The target is a Calx-beta domain-containing protein from Hyphomicrobiales.

Target sequence: MSRSAVFVVTLSKASTQTVTVAYTTAPGTAVAPSDFTAESGTLTFLPGQTTKQIMVPVRDTLPGTVDEEFTVVLSAPTNATLATSSAPCTIPGEDALSGPVVSINNVSVPNP

Starting minibinder: MRVYLYQVEEDGKSYLEFYDEDTGKIVRARIDNPDIDLNEVYRVVREEFGTDDIPNLPFKNLQ

Predicted complex (target, then binder):
């Protein structure tokens, strides 16, 4: 089993220029490498693109009952300005993962 | 941010997992079926969590 946190980075309006923005993970109560894999890089929005994602592998191997958190920090934008420079991600603790789960299974014609 | 998004791979299956930190609710949708309707997935998530503030995944990154 593997789990990756997904951060969605959105431009408020499409640009006619290429937009770039740097990103990096930053520890909080969750730390790398034990709770997540540290990631860094650059998102590139070609003209007309408004959405990109950052995938951060996370681990829920602790027998703890407490959610832990880390952040993704954005910096050094080109051809854009940052409305928010950081976004948190919570890694669910074992209590959250053992709670009620709504499952959306196949909603189309089943064909095994 | 209140709702978090994860992509989960388990036993050859792929899932999107949404976690509402305020209520502890989790919605999980299996996405390795080509018949899955991601618009319907997001509609159910918004209804279950009672919020429209859900991370929007670009569908084409699921290929």
């Amino acid at each position: 089993m593997s789990r990756s946190a997904v951060f969605v980075v959105t431009l408020s309006k499409a640009s006619t220029q290429t937009v770039t923005v740097a990103y990096t993970t930053a520890p909080g109560t969750a730390v790398a490498p034990s709770d997540f894999t540290a990631e860094s890089g650059t998102l590139t929005f070609l003209p007309g693109q408004t959405t990109k994602q950052i995938m951060v592998p996370v681990r829920d191997t602790l027998p703890g009952t407490v959610d832990e958190e880390f952040t993704v920090v954005l910096s050094a934008p080109t051809n854009a300005t940052l409305a928010t420079s950081s976004a948190p991600c919570t890694i669910p603790g074992e209590d959250a993962l053992s709670g009620p789960v709504v499952s959306i299974n196949n909603v189309s014609v089943p064909n095994p | 941010m209140r709702v978090y998004l994860y992509q989960v791979e388990e036993d050859g299956k792929s899932y999107l997992e949404f976690y509402d930190e305020d209520t502890g609710k989790i919605v999980r949708a299996r996405i390795d079926n080509p018949d899955i309707d991601l618009n319907e997935v997001y509609r159910v998530v918004r209804e279950e969590f009672g919020t429209d503030d859900i991370p929007n995944l670009p569908f084409k990154n699921l290929q």

All structures and binding outcomes here come from prediction; none has been measured.

## Design 1: Y4R+I26V+E48D

In the starting binder, the first reference, Y4 rests against target C89 and T90, I26 against target L97 and V101, and E48 against target V102. Predicted affinity falls with Y4R+I26V+E48D. The model finds no reliable binding arrangement, so the new contacts are unknown. Losing an aromatic ring and shortening the other side chains may weaken packing, but the effects cannot be separated.

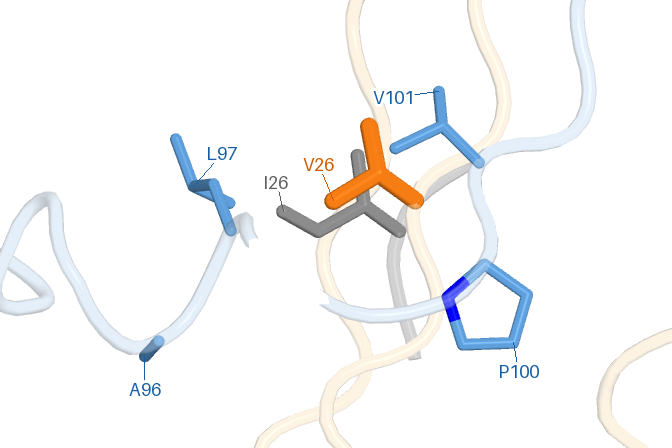
I26V beside target A96, L97, P100 and V101, with the old side chain gray, the new one orange and target residues blue. The close-ups each come from a single predicted structure, whose polar contacts are dashed; the text follows the consensus of the predictions, so the two can differ.

## Design 2: L5A+E21R

Binder L5, in strand 1, touches target V6 and pairs with its backbone. Loop residue E21 hydrogen-bonds to target T90 and sits near the like-charged target D67. With L5A+E21R, predicted affinity falls sharply. The binder cannot be placed with confidence. Alanine may leave too little bulk to support the strand, though the charge reversal could also contribute.

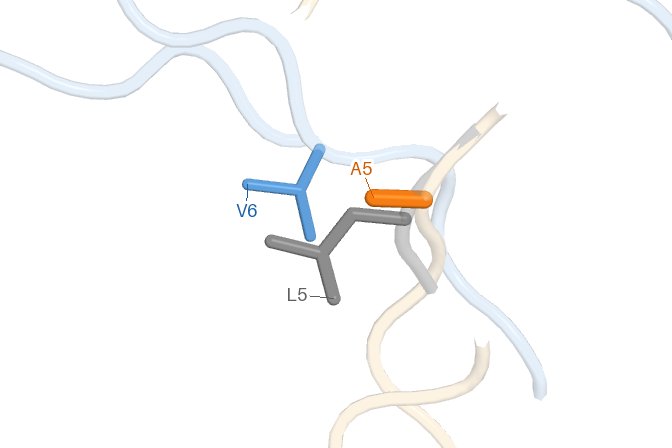
L5A next to target V6.

## Design 3: P58V+F59L

Both positions lie in binder strand 4, where P58 touches target T51 and F59 has no lasting contact. P58V+F59L raises predicted affinity and becomes the reference.

The binder shifts. Its V58 forms backbone hydrogen bonds with target A83 and T84, while its L59 pairs with target T10 and S12 and settles among target L11, V21, F45, L74 and L82. Replacing proline frees a backbone NH, which probably helps the strand pair as leucine fills this hydrophobic pocket. Neither substitution is tested alone.

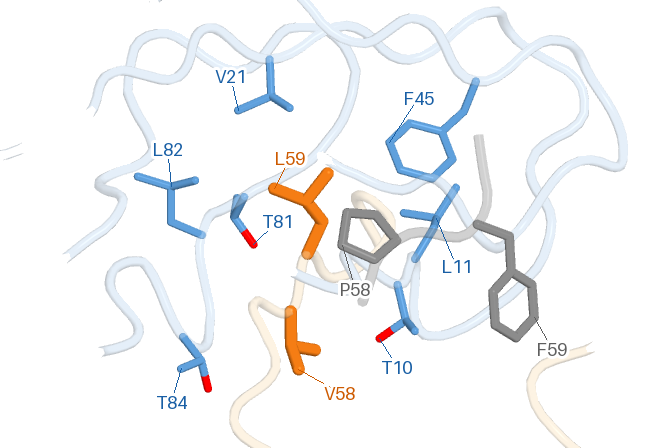
P58V+F59L near target T10, L11, V21, F45, T81, L82 and T84, with the old binder overlaid on the new pose.

## Design 4: Y6F+D37E

Binder Y6, in strand 1, lies against target R3, S4, A5, C89 and P92 and hydrogen-bonds to the backbone of target T90. Loop residue D37 touches target V109. Predicted affinity rises with Y6F+D37E, making this the new reference.

Binder F6 gives up the hydrogen bond but keeps the packing and adds target V58; binder E37 has no stable contact. This largely nonpolar site may suit a ring without a hydroxyl, although D37E could share the credit.

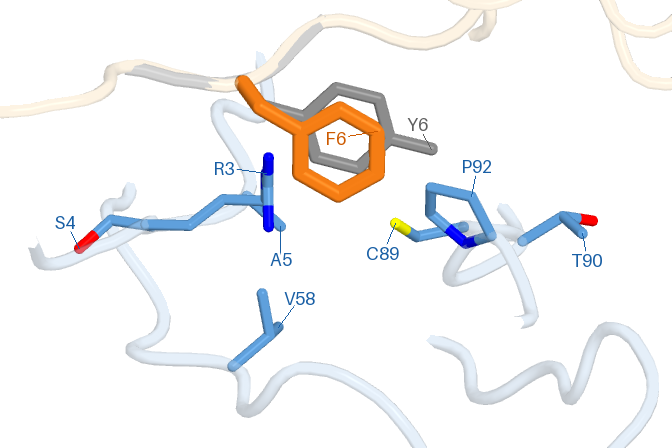
Y6F among target R3, S4, A5, V58, C89, T90 and P92.

## Design 5: R28Q+P55V

Binder R28, in strand 3, pairs with the backbone of target V102 and I104 and lies near the like-charged target R3. Loop residue P55 grazes target A87 and P88. R28Q+P55V lowers predicted affinity. Binder Q28 keeps the pairing and touches target V101, and binder V55 meets target P88. Removing the charge repulsion looks favorable, so the contacts do not readily explain the fall.

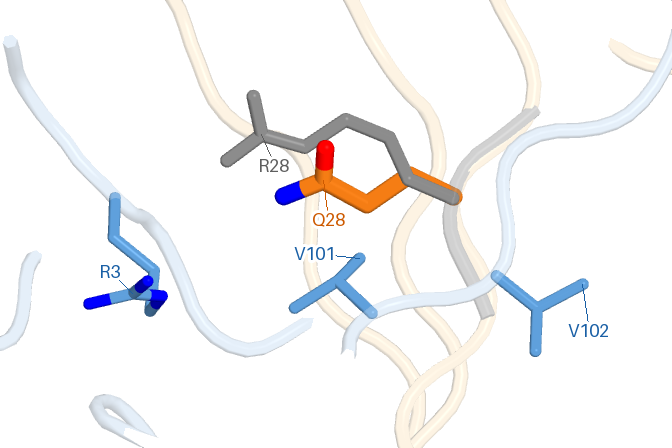
R28Q near target R3, V101 and V102.

## Design 6: F6S+V8H

In binder strand 1, F6 fills the site between target R3, S4, A5, V58, C89 and P92, and V8 touches target M1 and R3. Predicted affinity falls steeply with F6S+V8H. Both new side chains reach only target R3. Serine probably leaves the ring's site empty, and histidine's loss of contact with target M1 may add to the cost.

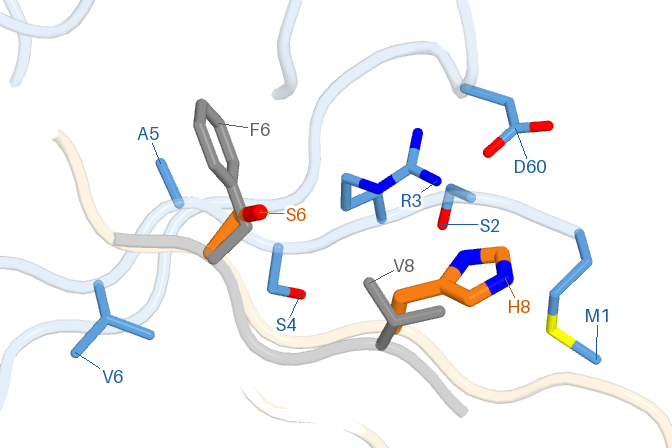
F6S+V8H alongside target M1 through V6 and D60.

## Design 7: I26V+V58A

Binder I26, in strand 3, contacts target L97 and V101, while binder V58 lies against target A83 and T84 and pairs with their backbone. I26V+V58A brings a fall in predicted affinity. The pose moves, binder V26 loses target L97, and binder A58 retains only a backbone hydrogen bond to target T84. Smaller side chains probably pack less well here, consistent with design 1, which also contains I26V.

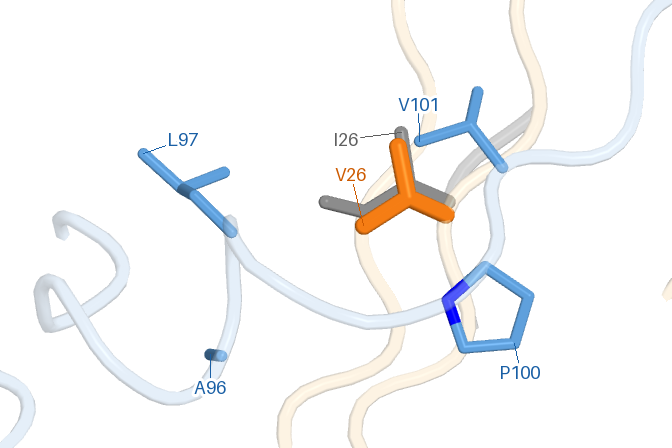
I26V beside target A96, L97, P100 and V101.

## Design 8: E21R+N61G

Binder E21 hydrogen-bonds to target T90 near target D67. Loop residue N61 touches target L11 and K13 and hydrogen-bonds to the backbone of target K13 and A14. Predicted affinity holds about steady with E21R+N61G, and the reference stays.

Binder R21 keeps the bond to target T90, while binder G61 only brushes the surface. Either both positions are tolerant or their effects cancel. This points toward L5A as the main problem in design 2.

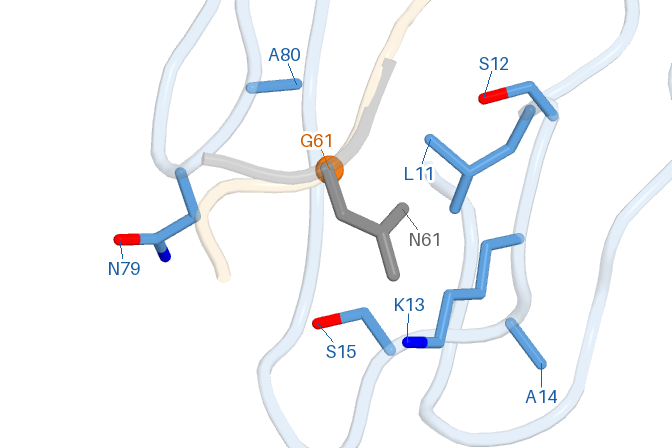
N61G near target L11 through S15, N79 and A80.

## Design 9: L5P+R28M+I36L

Binder L5 pairs with the backbone of target V6, and binder R28 with that of target V102 and I104. Loop residue I36 just reaches target Q53. A large fall in predicted affinity follows L5P+R28M+I36L.

The modelled backbone pairings persist, binder M28 adds target V101, and binder L36 grazes target N105, so these contacts explain little. Proline suits strands poorly, and the similar fall with L5A suggests that leucine supports strand 1, though neither substitution is isolated.

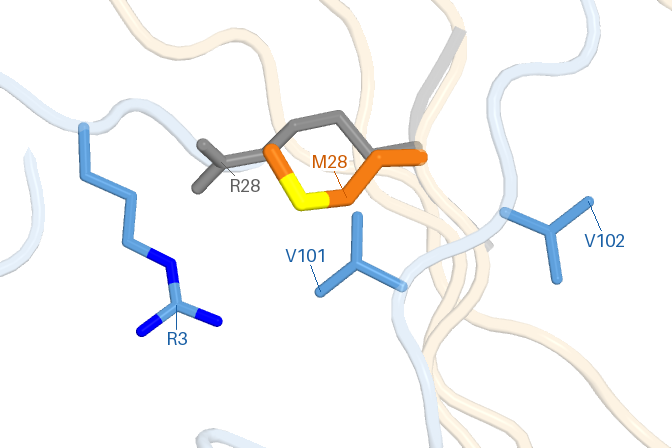
R28M near target R3, V101 and V102.

## Design 10: E10D+L59K

Binder E10, in strand 1, touches target M1, and binder L59 occupies the pocket around target L11, V21 and F45. With E10D+L59K, predicted affinity falls. Binder D10 keeps its contact, but the pose shifts and binder K59 merely skims target T10 and T84. Neighboring binder L57 also loses its pairing with target V8. The cost of burying a charge probably keeps lysine out of the pocket.

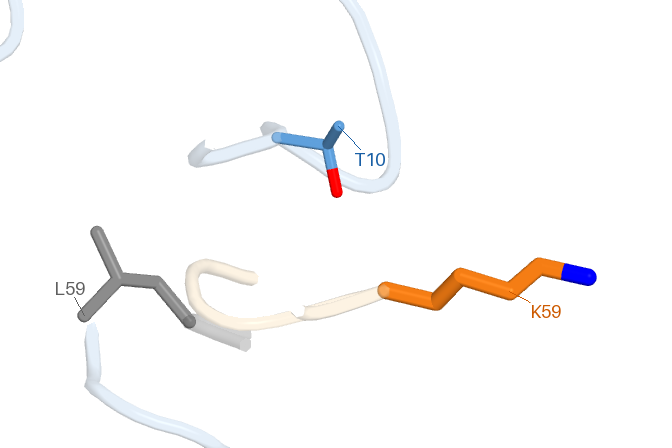
L59K near target T10, with the old binder overlaid on the new pose.

## Design 11: E9V+E17Q+L62M

Binder E9 pairs with the backbone of target S2, E17 in strand 2 forms a salt bridge with target R3, and loop residue L62 touches target N79 and A80. E9V+E17Q+L62M leaves predicted affinity essentially unchanged, so the reference stands.

Binder V9 keeps the pairing, binder Q17 loses the salt bridge, and binder M62 adds target T81. The bridge seems dispensable, unless the other substitutions compensate.

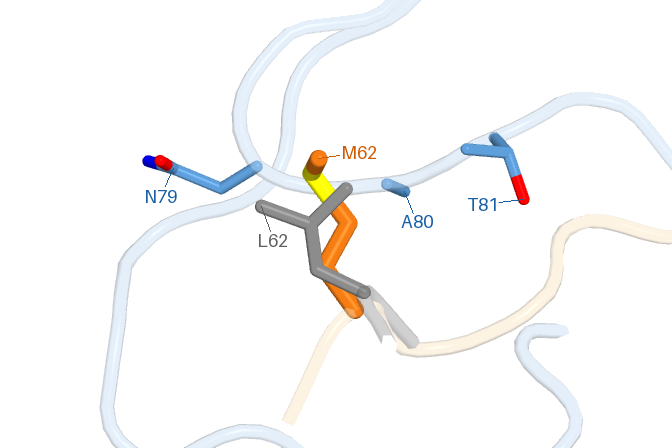
L62M against target N79, A80 and T81.

## Design 12: E21R+A29Y+L38G

Binder E21 sits near target D67 and T90, A29 in strand 3 touches target I104 and V107, and L38 in the helix touches target V8. Predicted affinity falls with E21R+A29Y+L38G.

Binder R21 gains a salt bridge to target D67 and binder Y29 keeps alanine's partners, but binder G38 loses its contact. Glycine removes packing and tends to destabilize helices, which may outweigh the new bridge. The bulkier tyrosine could also contribute.

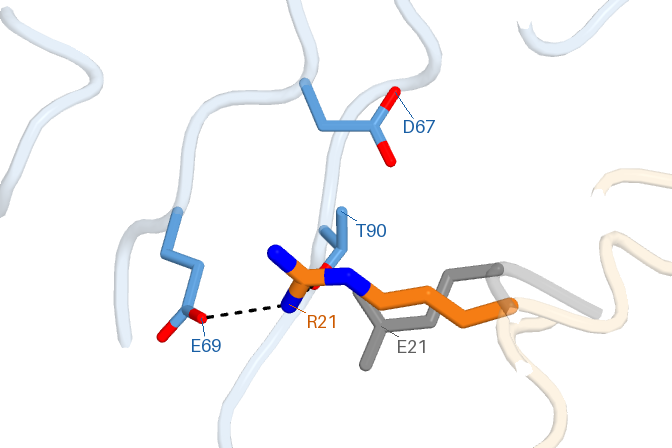
E21R near target D67, E69 and T90.

## Design 13: F6W+K60Y

Binder F6 sits between target A5, V58, C89 and P92. Binder K60, in strand 4, pairs with the backbone of target T81 and touches target A83. F6W+K60Y sends predicted affinity far down.

Binder W6 reaches target T90 and I91 but loses target S4, while binder Y60 adds target S12. Binder Y19 loses its hold on target D67. Tryptophan may be too large and disturb its neighbors, though K60Y cannot be excluded.

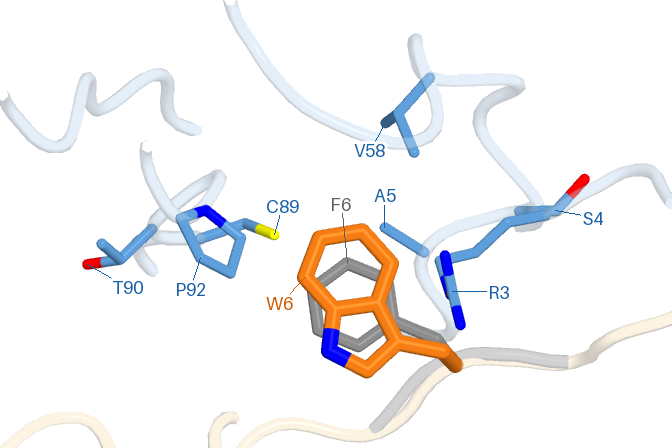
F6W among target R3, S4, A5, V58, C89, T90 and P92.

## Design 14: Y4F+L59R

Binder Y4 lies across target P88, C89 and T90, hydrogen-bonding to the last, and binder L59 fills the hydrophobic pocket by target F45. Predicted affinity falls for Y4F+L59R. Binder F4 keeps the packing without the hydrogen bond, while binder R59 only grazes target T10. That bond also disappears in design 8 at no evident cost, so the vacated pocket is the likelier cause, as with lysine.

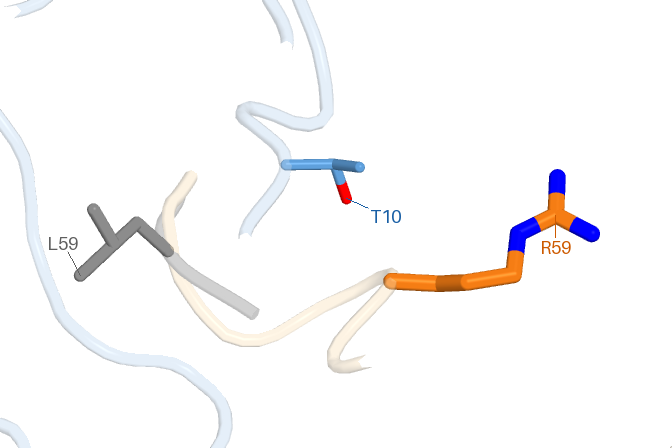
L59R near target T10, with the old binder overlaid on the new pose.

## Design 15: Y19L+L62V

Binder Y19, in strand 2, hydrogen-bonds to target D67 and touches target P92 and A96. Binder L62 rests against target N79 and A80. Y19L+L62V lowers predicted affinity. Binder V62 keeps its partners, but binder L19 retains only target P92, which binder F6 no longer reaches. Tyrosine's ring and hydroxyl probably suit this partly polar patch better than leucine does.

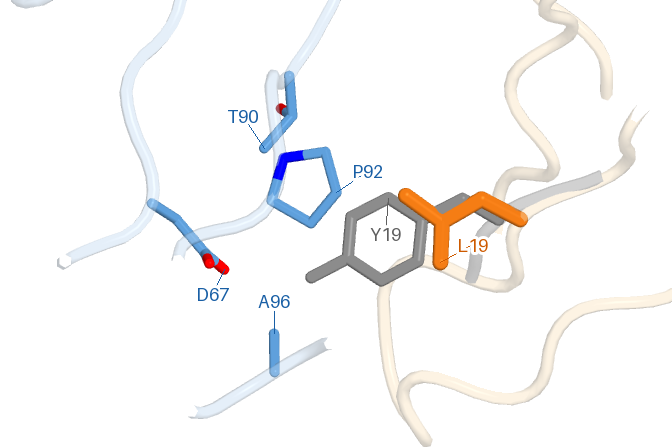
Y19L near target D67, T90, P92 and A96.

## Design 16: A29R+I36L+N56H

Binder A29 touches target I104 and V107, binder I36 grazes target Q53, and N56 in strand 4 makes only faint contact with target V8, T84 and A87. Predicted affinity rises with A29R+I36L+N56H, which becomes the reference.

Binder H56 lies against target V8 and T10 and hydrogen-bonds to T10. Binder L36 touches target Q53 and forms a backbone hydrogen bond with it, whereas binder R29 only skims target N105. These gains plausibly outweigh the contacts lost around target I104 to V107, but no single substitution can be credited.

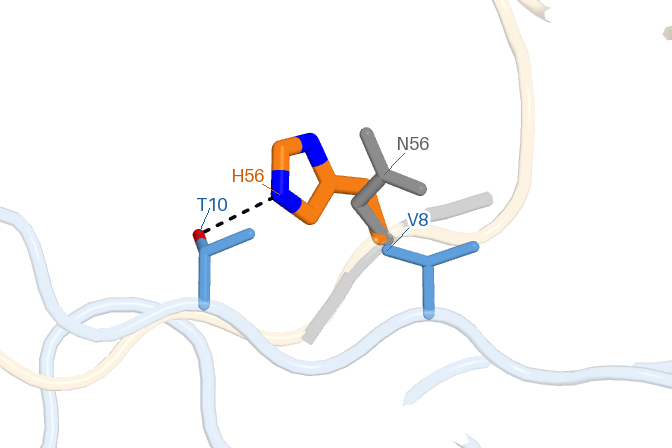
N56H beside target V8 and T10.

## What the target wants

Design 16 is the best overall, carrying Y6F+A29R+I36L+D37E+N56H+P58V+F59L. Its predicted affinity is far above that of the start, and its interface is modelled with confidence.

Final minibinder: MRVYLFQVEEDGKSYLEFYDEDTGKIVRRRIDNPDLELNEVYRVVREEFGTDDIPHLVLKNLQ

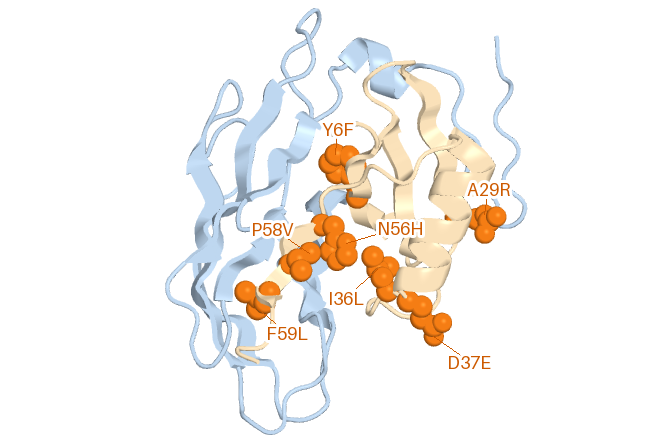
The final complex, with the target pale blue, the binder pale orange and side chains that differ from the start as orange spheres.

The predictions favor a binder that pairs its strands with the target's backbone and anchors them with well-fitted hydrophobic side chains. Binder strand 1 runs along target S2 to V6, with leucine favored at position 5 and phenylalanine at 6. Binder positions 57 to 60 pair with target V8 to S12 on one side and T81 to T84 on the other. Valine suits binder position 58, and leucine at 59 fills the pocket of target L11, V21, F45 and L82.

Around these anchors, the predictions favor binder Y19 by target D67, I26 by target L97, L38 by target V8 and H56 by target T10. Salt bridges from binder positions 17 and 21 show no clear benefit.

Since the substitutions all come in combinations, the cautions are inferences too. In the binder, the predictions argue against a positive charge at 59, proline at 5 or 58, serine or tryptophan at 6, and smaller side chains at 5, 19, 26, 38 or 58.